The target is a DUF3263 domain-containing protein from Actinomycetes.

Target sequence: MLSAQDRAALDLEARFWHFAGTKEMAIRRELGESPIRHYQRVVRLLGDPEAIAYAPMTCARLRAVLERRQRRVA

Starting nanobody, numbered sequentially along the chain: DVQLVESGGGVVQPGGSLRLSCVASGYGVLLLAVGWYRQAPGKEREKVAHILLDGRTGYADSAKGRFTISRDESKNTVYLQMNSLRPEDTAAYYCRAANIFSPGDYWGQGTLVTVSS

Folding the sequences together gives this model.
């Protein structure tokens, strides 16, 4: 079951963010948690079927971004 | 900002073992894709092993069967267990981390491994 905080995190990720600094300020102000804790939540949510059902396009985009960035060390 | 500090290097005889540690700060190791690289004198830096966010690992041909990469979330550390060491494994060993939620790319300062009789 997705918490209210889980849904809010996915909603924030659904927005377009040109700069990481601006996004991290929004994470602190709007979600009330540190960027690192938010990122840990998002990584957990990308493996959660309920999160995928709630925000399928957001989850797909984030998975693609993570795979791209991991290739640097693969 | 991610900082990486390697340790565990030293002098060992052929056939010996060493465990290298890469301690991360700034981000948790479960948010980092981490690789081990090495550079012998006069040679180009080469990949040795990597571990991805989901725990999948990969190895260079020179390392397969002898080296194992792993991580310990409680210590925020990535390890390289090196067994059956050979003189050609002599190199400076570096860990590299890719920050998954930004384009950052980070290297440690390195730890020296010398394999000699």
């Amino acid at each position: 079951m997705l918490s209210a905080q889980d849904r809010a995190a996915l909603d924030l990720e659904a927005r377009f963010w040109h700069f990481a600094g601006t996004k991290e300020m929004a994470i602190r102000r709007e979600l009330g948690e540190s960027p690192i804790r938010h990122y840990q939540r998002v990584v957990r949510l990308l493996g959660d079927p309920e999160a995928i059902a709630y925000a399928p396009m957001t989850c797909a985009r984030l998975r693609a971004v993570l795979e791209r960035r991991q290739r640097r060390v693969a | 900002d991610v900082q990486l500090v390697e340790s565990g290097g030293g002098v060992v005889q052929p056939g010996g073992s060493l465990r290298l540690s890469c301690v991360a700060s700034g981000y948790g190791v479960l948010l980092l894709a981490v690789g081990w690289y090495r550079q012998a004198p006069g040679k180009e830096r080469e990949k040795v092993a990597h571990i991805l966010l989901d725990g999948r690992t990969g190895y260079a041909d020179s390392a397969k069967g002898r080296f194992t990469i792993s991580r310990d979330e409680s210590k925020n550390t990535v390890y390289l267990q090196m067994n059956s060491l050979r003189p050609e494994d002599t190199a400076a060993y570096y860990c590299r981390a890719a920050n998954i939620f930004s384009p950052g790319d980070y290297w440690g300062q390195g730890t020296l491994v010398t394999v000699s009789s």

All structures and binding effects described here are computer predictions, not laboratory measurements.

## Step 1: Position 100

Problem. Binder Ile100, in CDR3, packs against target Leu66 and makes a backbone hydrogen bond to Arg69. What does Ile100 to Val do?

Solution. Predicted affinity is essentially unchanged, so the starting design remains the reference. Valine keeps both interactions and also rests on target Arg69 and Gln70. Either branched hydrophobic side chain appears to fit.

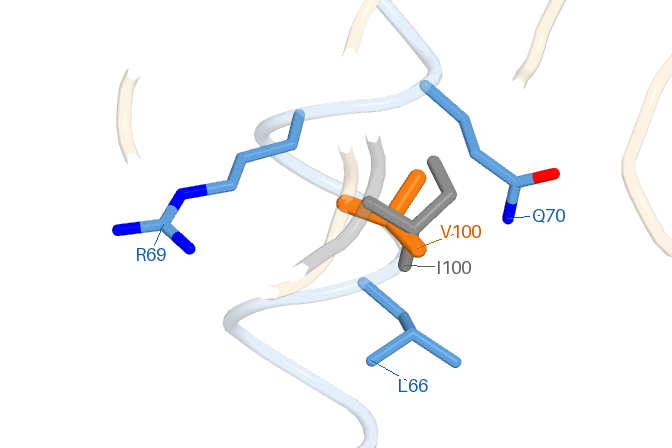
Ile100 to Val beside target Leu66, Arg69 and Gln70, with the old side chain gray, the new one orange and target residues blue. In every panel, a dashed line is a polar contact in that particular model; the text follows the consensus of the predictions, so the two can differ.

## Step 2: Positions 52 and 53

Problem. In CDR2, binder Leu52 and Leu53 both lie against target Gln70, and Leu53 bonds to it through the backbone. How do Leu52 to Phe and Leu53 to Tyr fare together?

Solution. The pair ranks higher and becomes the reference. Both keep their Gln70 contacts, while Phe52 extends to target Val73 and Ala74, and Tyr53 to Val43 and Leu66. The rings probably cover hydrophobic surface beyond the leucines' reach, though their separate contributions are unknown.

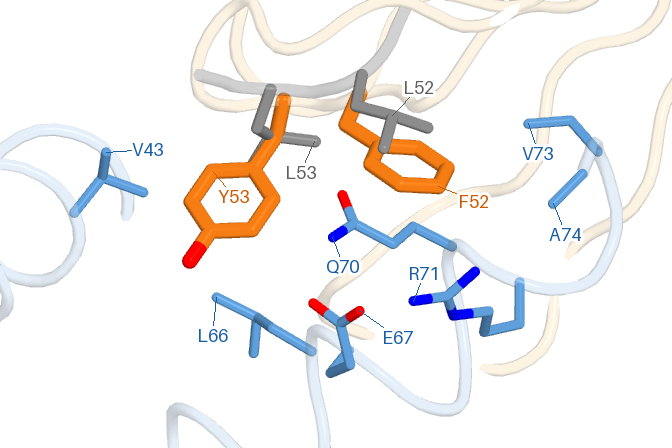
Leu52 to Phe and Leu53 to Tyr, with target Val43, Leu66, Gln70, Val73 and Ala74.

## Step 3: Positions 52 and 101

Problem. Binder Phe52 covers target Gln70, Val73 and Ala74. Phe101, in CDR3, sits against target Tyr39, Val42, Val43 and Leu66, with a backbone hydrogen bond to Arg69. What follows from Phe52 to Gln with Phe101 to Leu?

Solution. The calculation strongly disfavors the pair and cannot place the binder reliably. Removing both rings plausibly costs too much hydrophobic packing, but neither substitution can be blamed alone.

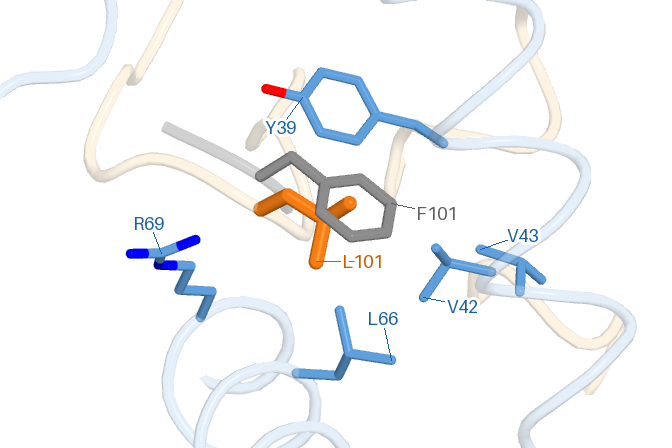
Phe101 to Leu, with target Tyr39, Val42, Val43 and Leu66.

## Step 4: Position 104

Problem. Binder Gly104, in CDR3, only grazes target Arg72. What is the effect of Gly104 to Asp?

Solution. Predicted affinity increases greatly, and Asp104 joins the reference. It makes a backbone hydrogen bond to Arg72, and binder Tyr27 gains contact with target Ile36. No salt bridge appears, so the contacts explain the gain only partly. Aspartate may restrain the loop or complement the arginine-rich target from a distance.

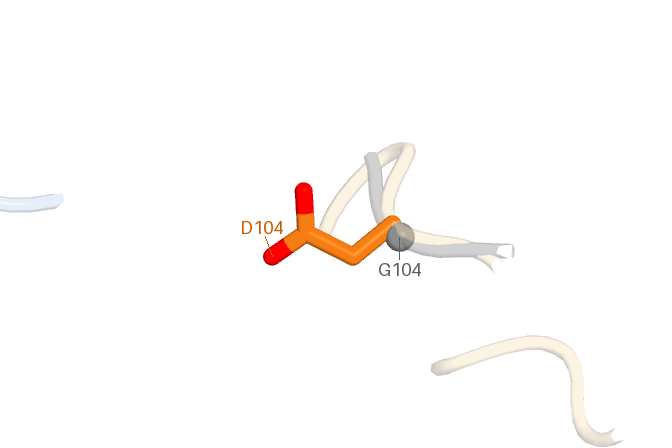
Gly104 to Asp, with no target residue near enough to be drawn.

## Step 5: Position 31

Problem. Binder Leu31, in CDR1, nestles against target Ile36, Tyr39 and Gln40. How does Leu31 to Asn compare?

Solution. It ranks far lower, and the reference stands. Asparagine merely brushes target Tyr39, Gln40 and Val43, and binder Ile100 loses its hydrogen bond to target Arg69. A polar amide seems unable to reproduce leucine's close hydrophobic fit.

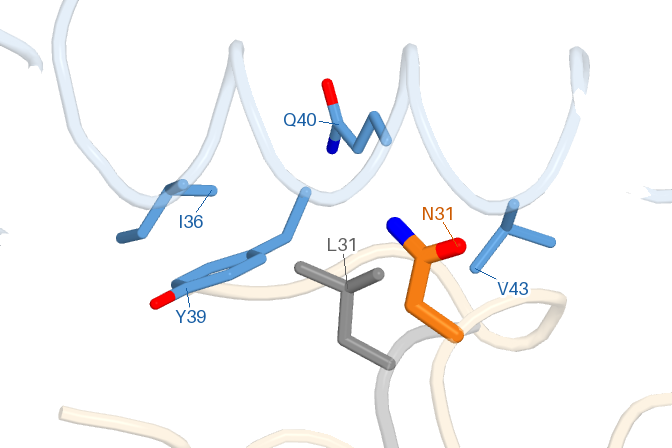
Leu31 to Asn, with target Ile36, Tyr39, Gln40 and Val43.

## Step 6: Position 99

Problem. Binder Asn99, in CDR3, forms a backbone hydrogen bond to target Arg72. What happens with Asn99 to His?

Solution. The substitution is predicted to destabilize the complex and is dropped. Histidine keeps the bond and adds packing on target Tyr39, so the contacts do not explain the loss. Asparagine may suit the loop's shape better.

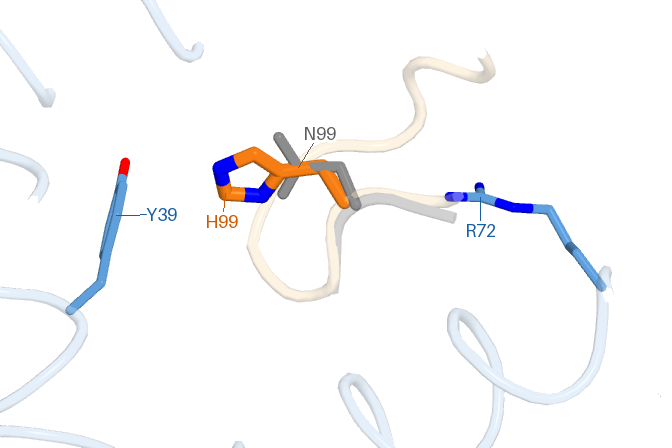
Asn99 to His, with target Tyr39 and Arg72.

## Step 7: Positions 53 and 102

Problem. Binder Tyr53 spans target Val43, Leu66 and Gln70, while Ser102, in CDR3, has a backbone hydrogen bond to target Arg72. How do Tyr53 to Ser and Ser102 to Asp rank?

Solution. They rank far below the reference. Ser53 hydrogen bonds to Gln70 but gives up the ring's packing, and Asp102 hardly reaches target Arg69 or Arg72. Binder Arg96, Ala98 and Asn99 also lose interactions with Arg72. Lost hydrophobic cover and a disturbed CDR3 could both contribute.

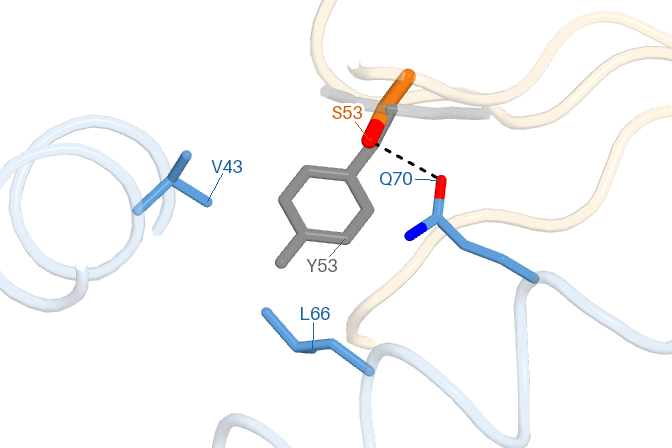
Tyr53 to Ser, with target Val43, Leu66 and Gln70.

## Step 8: Positions 33 and 103

Problem. Binder Ala33, in CDR1, lies against target Gln70 and Val73. Pro103, in CDR3, skims target Arg69 and Arg72. What comes of Ala33 to Asn with Pro103 to Trp?

Solution. The pair is heavily disfavored by the calculation, and no dependable binding arrangement emerges. Asparagine may crowd a tight site, or replacing proline with a bulky ring may reshape CDR3.

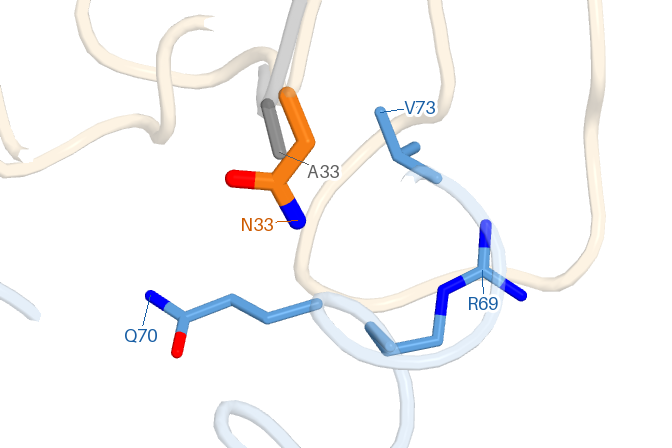
Ala33 to Asn, with target Arg69, Gln70 and Val73.

## Step 9: Positions 56 and 101

Problem. Binder Arg56, in CDR2, forms a salt bridge with target Glu67, and Phe101 covers the patch around target Val42 and Val43. What do Arg56 to Phe and Phe101 to Leu do?

Solution. Predicted affinity decreases sharply, leaving the reference in place. Phe56 finds no lasting partner, Leu101 packs only on target Tyr39, and the binder shifts. Losing the charge pair, the ring's reach or both probably loosens its hold.

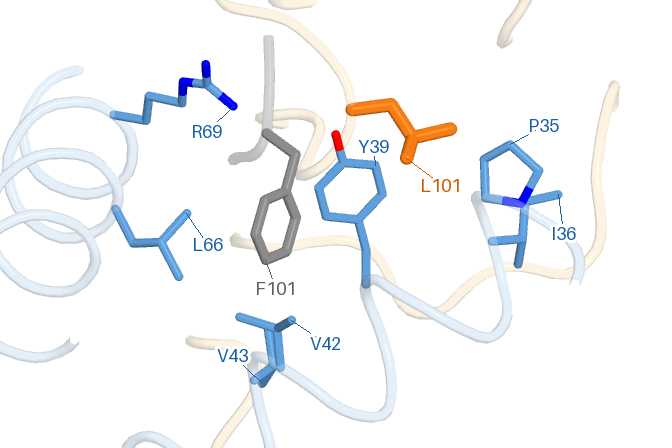
Phe101 to Leu, with target Tyr39, Val42, Val43 and Leu66.

## Step 10: Positions 99 and 102

Problem. Binder Asn99 and Ser102 each make a backbone hydrogen bond to target Arg72. How does the design respond to Asn99 to Ile with Ser102 to Asn?

Solution. It ranks much lower and is set aside. Both bonds disappear, and binder Leu31 leaves target Tyr39 and Gln40. Side chains can influence backbone bonds by shaping a loop, which may be what happens here.

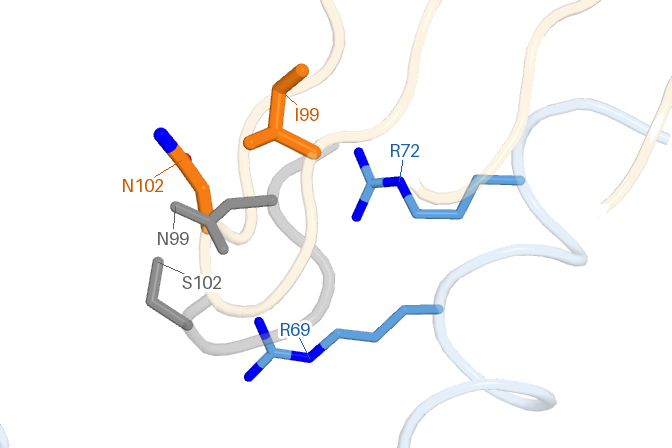
Asn99 to Ile and Ser102 to Asn, with target Arg69 and Arg72.

## Step 11: Position 31

Problem. Binder Leu31 contacts target Ile36, Tyr39 and Gln40. What is predicted for Leu31 to Tyr?

Solution. The calculation strongly disfavors it, so leucine stays. Tyrosine lies on target Gln40 and Val43 but no longer packs on Ile36 or Tyr39, and binder Ile100 again loses its bond to target Arg69. Taken with step 5, this suggests that the site needs both moderate size and hydrophobicity.

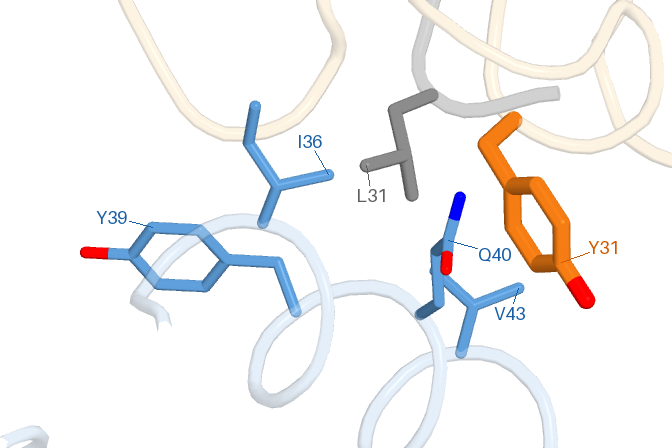
Leu31 to Tyr, with target Ile36, Tyr39, Gln40 and Val43.

## Step 12: Position 52

Problem. Binder Phe52 rests on target Gln70, Val73 and Ala74. What does Phe52 to Gln do alone?

Solution. Predicted affinity decreases, and Phe52 is retained. Glutamine hydrogen bonds to Gln70 but abandons Val73 and Ala74, and binder Asp54 comes close to the similarly charged target Glu67. The new bond apparently cannot repay the lost packing. The drop is milder than in step 3, hinting that Phe101 to Leu adds its own cost there.

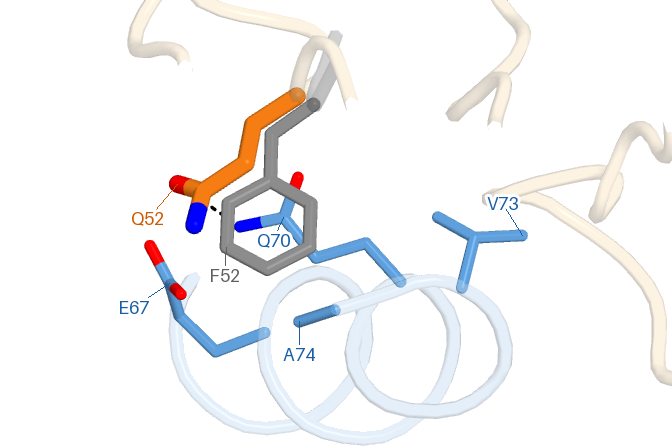
Phe52 to Gln, with target Glu67, Gln70, Val73 and Ala74.

## Step 13: Positions 101 and 102

Problem. Binder Phe101 packs on target Tyr39, Val42, Val43 and Leu66, and Ser102 bonds to target Arg72. What results from Phe101 to Gly with Ser102 to Asp?

Solution. The pair is predicted to destabilize the complex severely and is discarded. Glycine makes only glancing contacts, the backbone bond at 102 moves to target Arg69, and the binder repositions. An uncovered hydrophobic patch is a likely cause, though Asp102 may share responsibility.

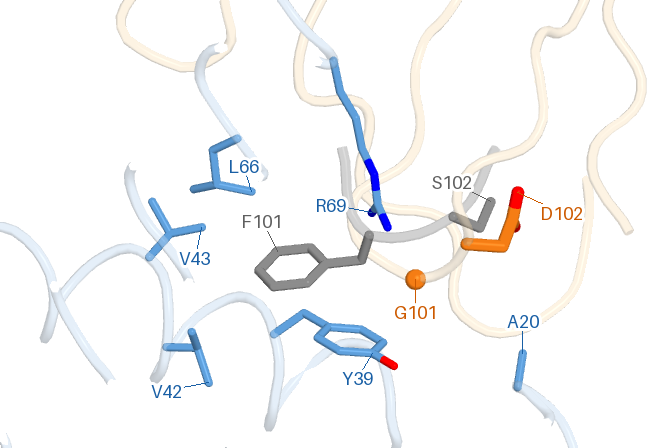
Phe101 to Gly and Ser102 to Asp, with target Tyr39, Val42, Val43, Leu66 and Arg69.

## Step 14: Positions 35 and 101

Problem. Binder Gly35, at the end of CDR1, lightly touches target Val73, and Phe101 occupies the patch around target Val43. Where do Gly35 to Glu and Phe101 to Ile place the design?

Solution. It ranks far lower than the reference, with no trustworthy model of the complex. Glutamate may force a charge into a cramped space, and isoleucine may not replace the ring's broad surface.

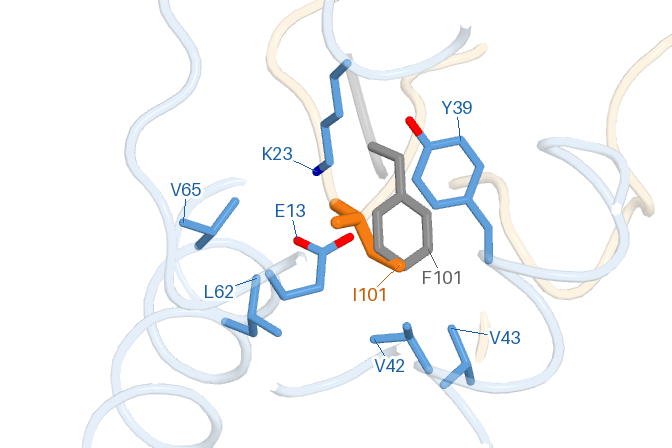
Phe101 to Ile, with target Tyr39, Val42 and Val43.

## Step 15: Positions 98 and 100

Problem. In CDR3, binder Ala98 sits against target Arg72, while Ile100 contacts target Leu66 and Arg69. What is the effect of Ala98 to Trp with Ile100 to Val?

Solution. The calculation strongly disfavors the pair, and the binder's placement is uncertain. Valine is tolerated in step 1, albeit in an earlier design, so suspicion falls on tryptophan, which is probably too bulky beside Arg72.

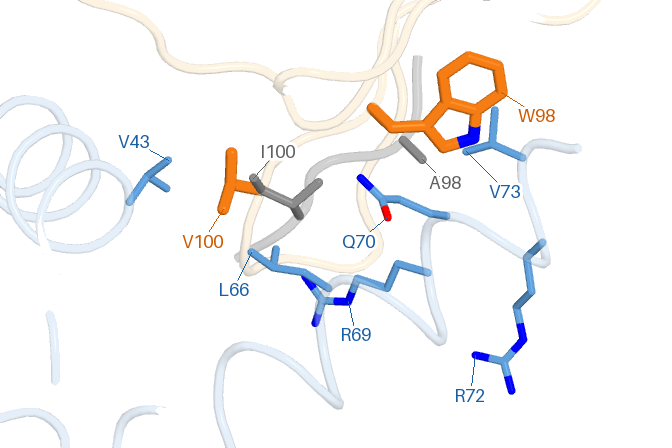
Ala98 to Trp and Ile100 to Val, with target Leu66, Arg69 and Arg72.

## Step 16: Positions 28 and 30

Problem. Neither Gly28 nor Leu30, both in the binder's CDR1, has a consistent target contact. What do Gly28 to Leu and Leu30 to Ala do?

Solution. The pair is predicted to stabilize the complex and becomes the reference. Leu28 packs on target Ile36 and Gln40, while Ala30 stays out of contact. The added hydrophobic packing is a plausible reason, although an effect of Ala30 on the loop cannot be excluded.

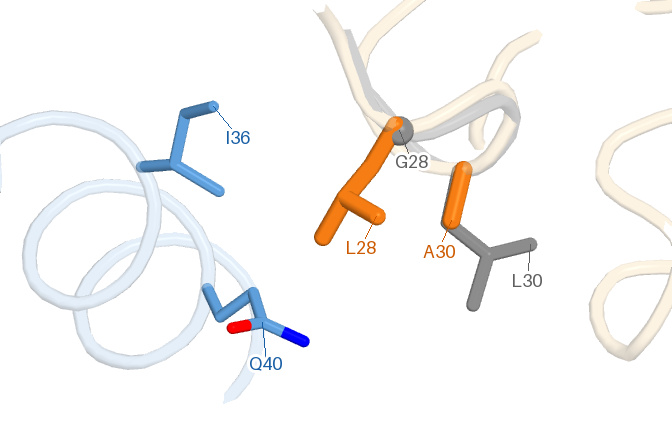
Gly28 to Leu and Leu30 to Ala, with target Ile36 and Gln40.

## Step 17: Positions 56 and 101

Problem. Binder Arg56 pairs with target Glu67, and Phe101 lies across target Tyr39, Val42, Val43 and Leu66. How do Arg56 to Ile and Phe101 to Ser fare?

Solution. Predicted affinity decreases steeply, so neither is kept. Ile56 has no stable target contact, and Ser101 packs only on Tyr39. As in step 9, the salt bridge and ring vanish together, so their costs cannot be separated.

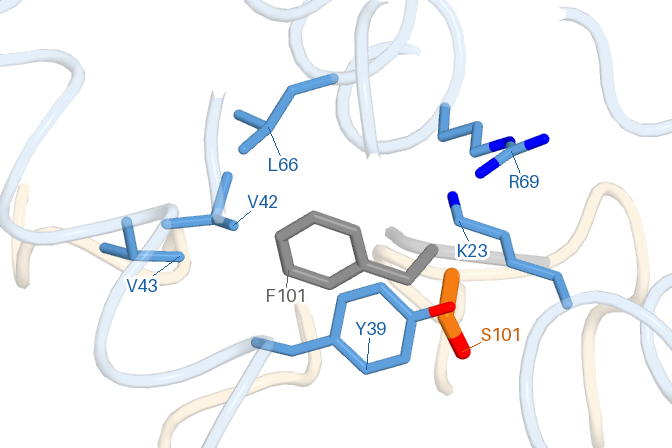
Phe101 to Ser, with target Tyr39, Val42, Val43 and Leu66.

## Step 18: Positions 27 and 34

Problem. In CDR1, binder Tyr27 leans on target Ile36, and Val34 grazes target Val73. What follows from Tyr27 to Ala with Val34 to Ala?

Solution. The pair ranks lower, and the reference is unchanged. Both alanines touch the target only faintly. Binder Leu28 loses target Ile36 and Gln40, while binder Ala30 and Leu32 gain contacts. Trimming these side chains seems to rearrange CDR1 less favorably.

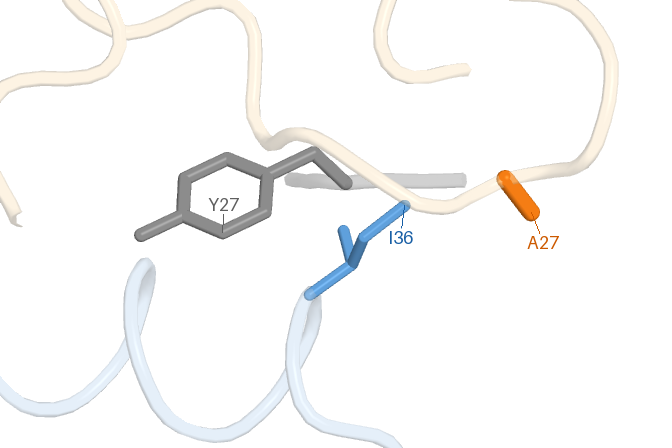
Tyr27 to Ala beside target Ile36, with the old binder overlaid on the new pose.

## What the predictions favor

The best design comes from step 16 and carries Gly28 to Leu, Leu30 to Ala, Leu52 to Phe, Leu53 to Tyr and Gly104 to Asp. It ranks far higher than the start, with a confidently predicted interface.

Final sequence: DVQLVESGGGVVQPGGSLRLSCVASGYLVALLAVGWYRQAPGKEREKVAHIFYDGRTGYADSAKGRFTISRDESKNTVYLQMNSLRPEDTAAYYCRAANIFSPDDYWGQGTLVTVSS

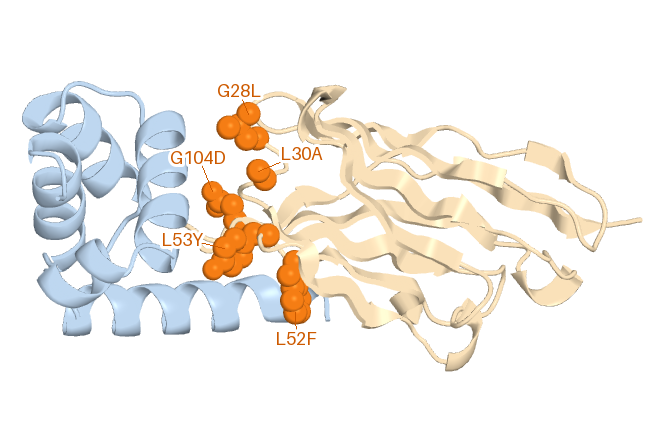
The final complex, with the target pale blue, the binder pale orange and side chains that differ from the start as orange spheres.

The predictions favor broad hydrophobic coverage of the target's helices. Binder Tyr27, Leu28 and Leu31 gather around target Ile36, with leucine preferred at 31 over asparagine or tyrosine. Aromatic rings suit binder position 52, against target Val73 and Ala74, and positions 53 and 101, against Val43 and Leu66. Every design lacking Phe101 ranks far lower, although it is never replaced alone. Position 100 accepts isoleucine or valine.

Around target Arg69 and Arg72, the calculations favor a CDR3 that preserves its backbone hydrogen bonds, with Asn99, Ser102 and Asp104. Binder Arg56 supplies a positive partner for target Glu67, though its separate value is untested.

The changes to avoid are trading hydrophobic packing for polar contacts, disturbing the CDR3 backbone and, on the evidence of paired substitutions only, enlarging the small binder residues at 33, 35 and 98.